The site on antiterminator LoaP, from Eubacteriales, poses a mixed chemical problem. Nonpolar side chains lie among acidic and basic ones across helix, strand and loop, so a binder has to cover the greasy parts without leaving charged groups buried and unpaired. Here the binder is a nanobody. All structures and binding changes below are a computational model's assessment of predicted interfaces, not measurements.

Target sequence: MWYTLQVKKGQEEYFCQMIQEKINKKSKNTLIQECFFLQRERMKKFGGRFHKVQEIVFPPYIFVHTNQEKEVTQLFEQTPELSELLHSKQFTPLQKEEVDFILRWGDETHLLKLSVIRVNEDKTVEIIDGSLKNYKKELVKLDLHRRTAIIQTQFLGEKQEIHLGFQIMGKDL

Starting nanobody: QVQLVESGGGLVQAEGSLRLSCLVSGDTENYIYIGWYRQAPGKQREFVARIFKEGSINYADSVRGRFTISKDNSKKTLYLQMGSLQPEDTAVYYCRLASYDSYWGQGTQVTVSS

Predicted structure:
Amino acid sequence: MWYTLQVKKGQEEYFCQMIQEKINKKSKNTLIQECFFLQRERMKKFGGRFHKVQEIVFPPYIFVHTNQEKEVTQLFEQTPELSELLHSKQFTPLQKEEVDFILRWGDETHLLKLSVIRVNEDKTVEIIDGSLKNYKKELVKLDLHRRTAIIQTQFLGEKQEIHLGFQIMGKDL
Amino acid sequence: QVQLVESGGGLVQAEGSLRLSCLVSGDTENYIYIGWYRQAPGKQREFVARIFKEGSINYADSVRGRFTISKDNSKKTLYLQMGSLQPEDTAVYYCRLASYDSYWGQGTQVTVSS
Repeated sequence: MWYTLQVKKGQEEYFCQMIQEKINKKSKNTLIQECFFLQRERMKKFGGRFHKVQEIVFPPYIFVHTNQEKEVTQLFEQTPELSELLHSKQFTPLQKEEVDFILRWGDETHLLKLSVIRVNEDKTVEIIDGSLKNYKKELVKLDLHRRTAIIQTQFLGEKQEIHLGFQIMGKDL
Repeated sequence: QVQLVESGGGLVQAEGSLRLSCLVSGDTENYIYIGWYRQAPGKQREFVARIFKEGSINYADSVRGRFTISKDNSKKTLYLQMGSLQPEDTAVYYCRLASYDSYWGQGTQVTVSS
């Protein structure tokens, strides 16, 4: 089963590492099969120039795969920092579509890198390279001035907008 | 419901080659990707390579150019061709089918001696 857990903002990597180290070391079996969070690259403008930055998608959620939720929860209760999280947050099971989304997201490190687009002479936009072509159906806007594509998806029953970065061939490359 | 059985592990000298196989049985209609992970003693399980259902492939940086992942849909078998093996490649290698239920094999040991 796949679950999400809301952690402290900015501590997603810390909690993923701590959960795997502490829970899997305390068990003879690997109880946590995977623990990760989603990331994306964006272009942001500072000092008149675009810079590539890396940001978390759906902060502060992390994603956990386990077939033994009860045992994992019991070990969380025995671990001070994890016990604190459980008092206000529980493992929330993901729906099939949500699992599909997180498993398709990005590369093996769960990082969705920048795409490359071309703006044709007739002002049409062509996706030359990168993962944005996999999100054409979810795409609601391209903002060329901000180097931002906006996709829309469902997450935990709520509509979510995700801002994805791209570079423009002939301008940024 | 889905079973994954790895084979082809063994002992090999550095710079040698080895081919791993993963036989997939059961209902695989709705998988996202299939791939290989490995776990060395005292380390976390780490990604090696994967193939998405639509055919795109990813490799870990540590194996890019040395390992080749492939599949034969008619034989329901995933392969990992490992070349230029180094002692650092010593691990238990696991086949994984990533889906809503996600499945793992039992693993096959690969040992690379100097």

Both chains are numbered sequentially, with no antibody scheme. At the outset, the nanobody's Ile32 and Tyr100 rest against helical residues of the target, Arg96 pairs with the target's Glu34, and Arg50 hydrogen-bonds to a target loop. Each candidate is made from the best design so far, the incumbent, and compared with it.

## Candidate 1: Arg96Gln

Arg96Gln, in CDR3, is predicted to impair binding severely. Arginine forms a salt bridge with the target's Glu34, and with glutamine the model finds no reliable placement for the nanobody. Glutamine is shorter and neutral, which suggests that the charge, the reach or both matter here. The starting design remains the incumbent.

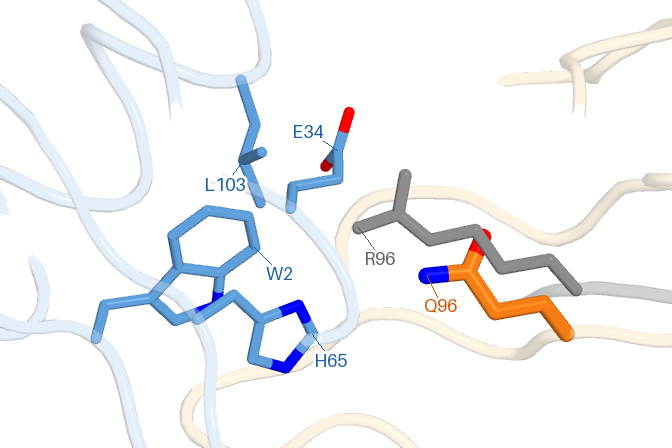
Arg96Gln, with the old side chain in gray, the new one in orange, and the target's Trp2, Glu34, His65 and Leu103 in blue. These views use one predicted model apiece and draw its polar contacts as dashes; the text counts only contacts that most of the models share.

## Candidate 2: Ser99Gly

With Ser99Gly, also in CDR3, computed binding goes up sharply. Serine only grazes the target's Trp2, Val99 and Leu103, whereas glycine makes a backbone hydrogen bond to Trp2. Losing the side chain probably lets the loop settle closer. Elsewhere the nanobody's Asn30 gains contact with the target's Lys96, while framework Arg45 loses its hydrogen bond to the target's Gln33. This becomes the incumbent.

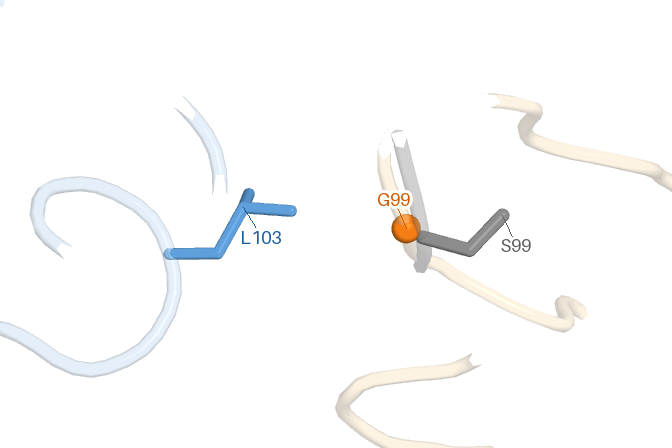
Ser99Gly, shown with the target's Leu103.

## Candidate 3: Tyr100Trp

Tyr100Trp, at the next CDR3 position, ranks worse. Tyrosine lies against the target's Gln95, Lys96 and Val99; tryptophan keeps these and also reaches Met1 and Leu94. The wider contact brings no predicted benefit, perhaps because the larger ring fits less comfortably, and tyrosine stays.

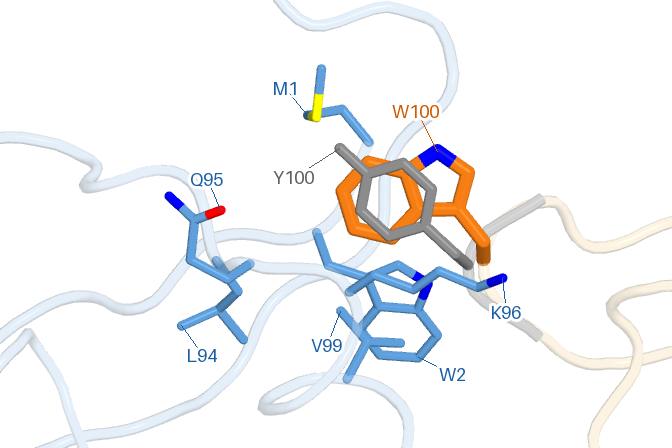
Tyr100Trp beside the target's Met1, Trp2, Leu94, Gln95, Lys96 and Val99.

## Candidate 4: Arg96His

The calculation strongly disfavors Arg96His in CDR3. The salt bridge to the target's Glu34 disappears, and histidine finds no lasting partner. New contacts from the nanobody's Ser102 and Trp104, to the target's His65 and Gln33 respectively, do not compensate. Like glutamine, histidine is shorter than arginine and mostly uncharged, again pointing to a need for a long cation. Arg96 is kept.

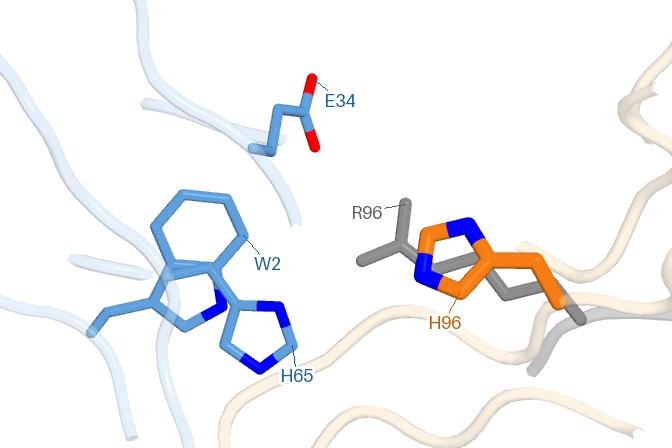
Arg96His with the target's Trp2, Glu34 and His65.

## Candidate 5: Tyr59Asn

Tyr59Asn, in CDR2, leaves computed binding essentially unchanged. Tyrosine only brushes the target's Glu108, and asparagine makes no persistent contact, so this position seems to contribute little. The change is not carried forward.

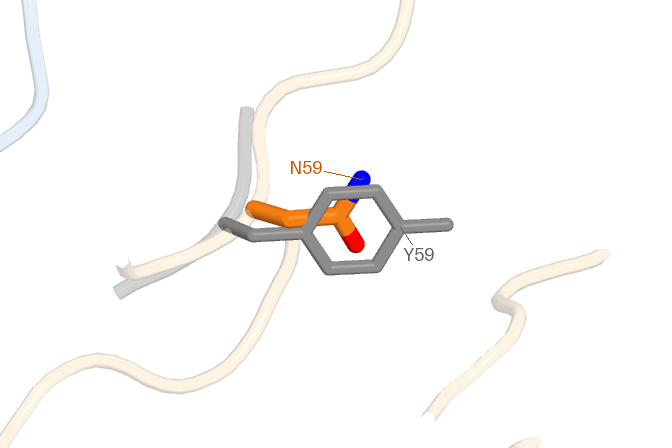
Tyr59Asn, with no target residue near enough to be drawn.

## Candidate 6: Tyr100His

A nanobody carrying Tyr100His in CDR3 is less likely to bind, by the model. Histidine keeps contact with the target's Lys96 but gives up Gln95 and Val99. The smaller, more polar ring plausibly covers this patch less well, although tryptophan shows that coverage alone is not enough. The incumbent stands.

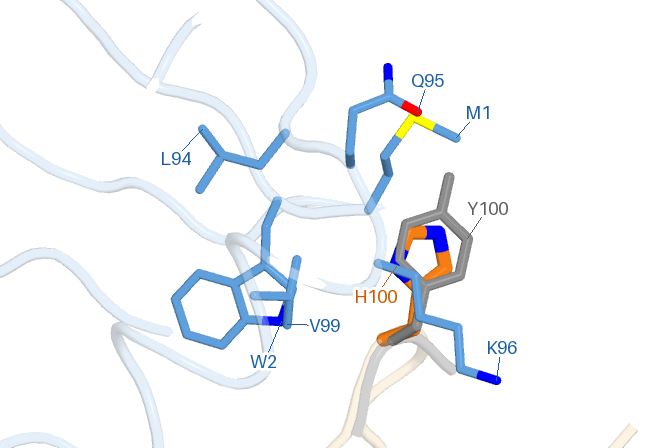
Tyr100His among the target's Met1, Trp2, Leu94, Gln95, Lys96 and Val99.

## Candidate 7: Gly99Val

Computed binding falls steeply with Gly99Val in CDR3. Where glycine's backbone bonds to the target's Trp2, valine yields no dependable model of the complex. Taken with serine, this suggests too little room for a side chain, or a backbone shape that suits glycine best. Gly99 remains.

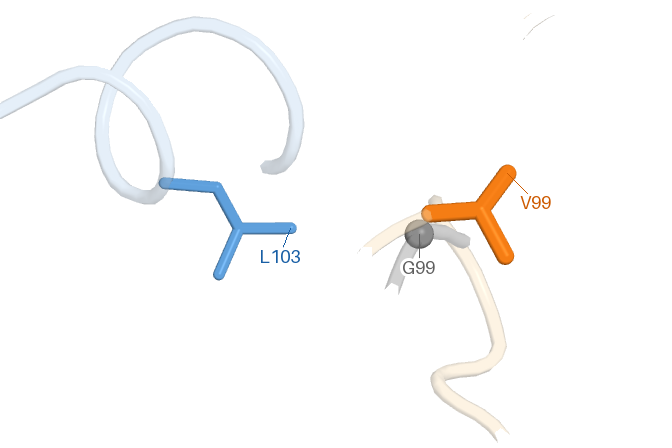
Gly99Val next to the target's Leu103.

## Candidate 8: Tyr33His

Tyr33His, in CDR1, is disfavored by the calculation. Both rings make only glancing contact with the target's Leu103, but the nanobody's Glu54 loses its salt bridge to the target's Arg104. The tyrosine may therefore act indirectly, supporting the neighboring loops, and it is retained.

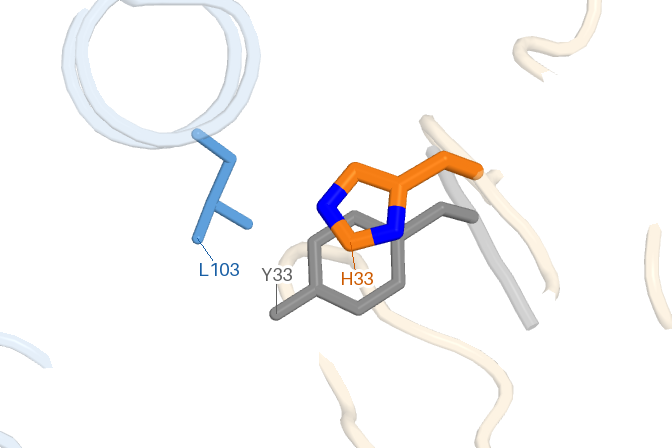
Tyr33His and the target's Leu103.

## Candidate 9: Tyr100Phe

Tyr100Phe, which removes a hydroxyl from CDR3, is predicted to impair binding. Phenylalanine meets the same target residues, Gln95, Lys96 and Val99, so the local contacts do not explain the loss. The nanobody's Asp61 does come close to the target's Glu108, a potentially repulsive pairing. Tyrosine stays, its particular size and polar tip apparently suiting the site better than the other rings tried.

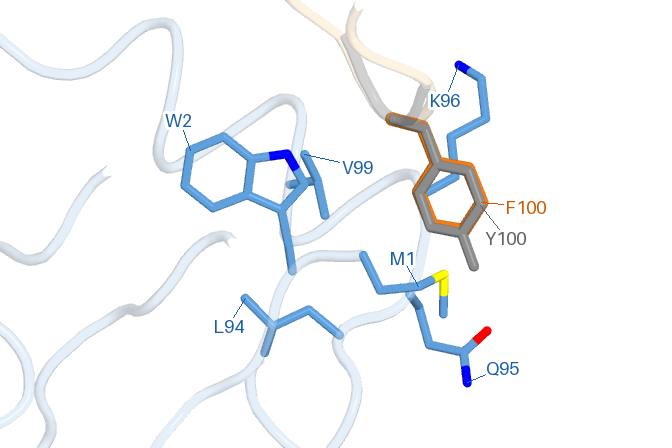
Tyr100Phe against the target's Met1, Trp2, Leu94, Gln95, Lys96 and Val99.

## Candidate 10: Asn58Gln

The CDR2 change Asn58Gln ranks worse. Asparagine has no consistent contact with the target, while the longer glutamine just reaches its Asp107 and Glu108. Such faint contacts give no clear reason for the decline. Asn58 is kept.

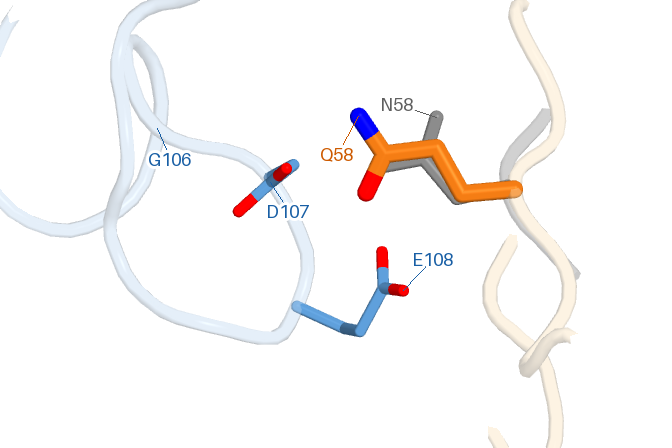
Asn58Gln near the target's Gly106, Asp107 and Glu108.

## Candidate 11: Arg50Glu

By the model, Arg50Glu in CDR2 makes the nanobody far less likely to bind. Arginine hydrogen-bonds to the backbone of the target's Gly106; with glutamate, no convincing arrangement emerges. A carboxylate cannot donate that bond, and it would probably be repelled by the target's adjacent Asp107 and Glu108. The incumbent keeps its arginine.

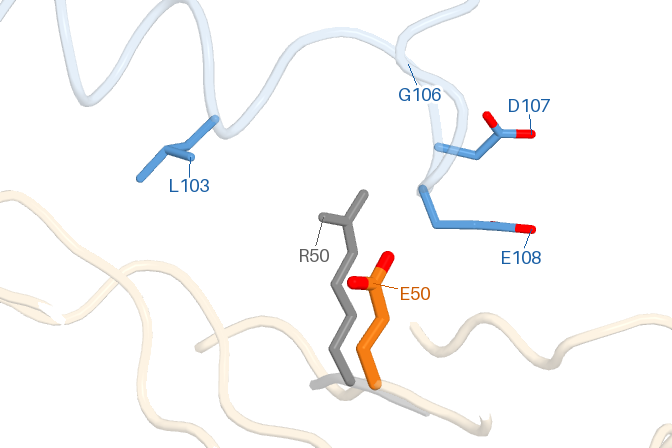
Arg50Glu with the target's Leu103, Gly106, Asp107 and Glu108.

## Candidate 12: Ile32Val

Ile32Val, in CDR1, is predicted to improve binding. Both side chains sit against the target's helical Asp100, Leu103 and Arg104, so the contacts alone do not account for the gain. Valine keeps the branched, nonpolar character with one carbon fewer, which may ease a tight fit. The new incumbent carries Val32 alongside Gly99.

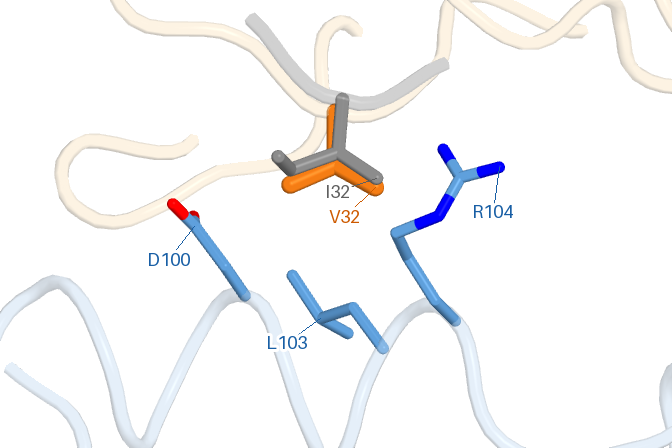
Ile32Val facing the target's Asp100, Leu103 and Arg104.

## Candidate 13: Tyr33Glu

For Tyr33Glu in CDR1, computed binding goes down drastically. The tyrosine skims the target's Glu34 and Leu103, and with glutamate the model cannot place the nanobody with any certainty. Losing the ring may remove structural support, as suspected with histidine, while a negative charge near Glu34 would add repulsion. Tyr33 stays.

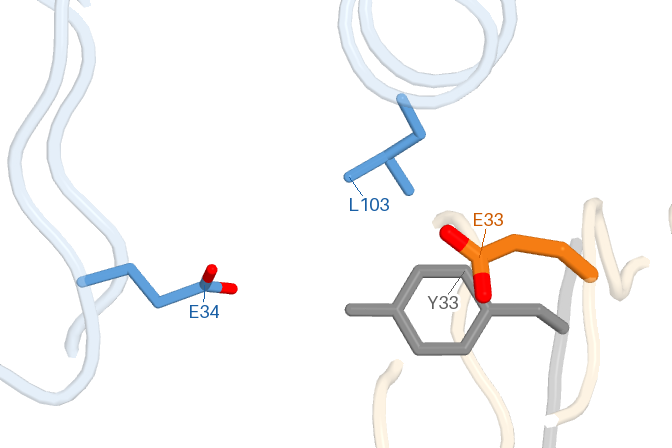
Tyr33Glu shown with the target's Glu34 and Leu103.

## Candidate 14: Asn30Met

Asn30Met, also in CDR1, is disfavored by the calculation. Either residue leans on the target's Lys96, leaving no obvious cause in the contacts. A small polar amide may simply suit the neighborhood of a lysine better than a flexible nonpolar chain. The change is dropped.

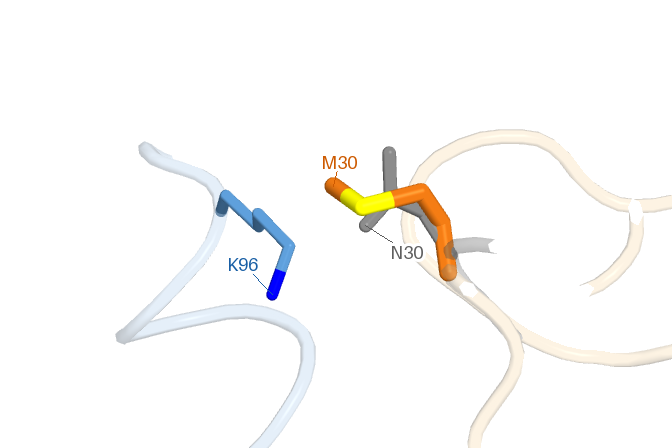
Asn30Met beside the target's Lys96.

## Candidate 15: Ser102Leu

Ser102Leu, in CDR3, ranks better. Serine makes only marginal contact with the target's Trp2 and His65, whereas leucine nestles against both and against Glu34. It probably fills space over these strand residues, giving their rings a nonpolar partner. The nanobody's Tyr100 loses contact with the target's Gln95, and framework Trp104 loses its hydrogen bond to the target's Gln33, but the balance is favorable and the change is kept.

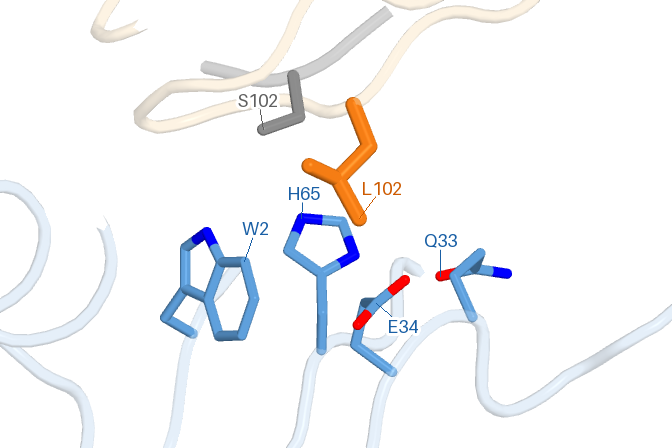
Ser102Leu with the target's Trp2, Gln33, Glu34 and His65.

## The final design and what the site asks for

The best design combines Ile32Val, Ser99Gly and Ser102Leu. It ranks far better than the start, and its interface is predicted with confidence.

Final nanobody: QVQLVESGGGLVQAEGSLRLSCLVSGDTENYVYIGWYRQAPGKQREFVARIFKEGSINYADSVRGRFTISKDNSKKTLYLQMGSLQPEDTAVYYCRLAGYDLYWGQGTQVTVSS

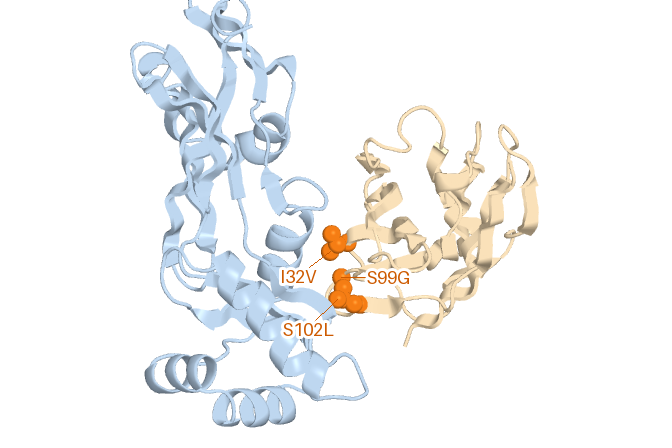
The whole final complex, with the target in pale blue, the nanobody in pale orange, and side chains that differ from the start as orange spheres.

In CDR3, the predictions favor arginine at 96 to pair with the target's Glu34, glycine at 99 for the backbone bond to its Trp2, and leucine at 102 to cover its Trp2, Glu34 and His65. Tyrosine is preferred at 100, where it finally lies against the target's Met1, Lys96 and Val99 and makes a backbone hydrogen bond to His65.

Beyond CDR3, they favor a compact valine at 32 against the target's Asp100, Leu103 and Arg104, arginine at 50 for the backbone of its Gly106, and a supporting tyrosine at 33. The nanobody's Phe52 and Glu54 engage the target's Arg104, and Phe47 meets its Glu108, though none of these was varied.

The calculation argues against shorter, neutral residues at nanobody position 96, a side chain at 99, other rings at 100, longer replacements for Asn30 or Asn58, and glutamate at 33 or 50, near the target's own acids. Added bulk is favored at 102, where there seems to be room, but touching more of the target is not in itself enough to improve predicted binding.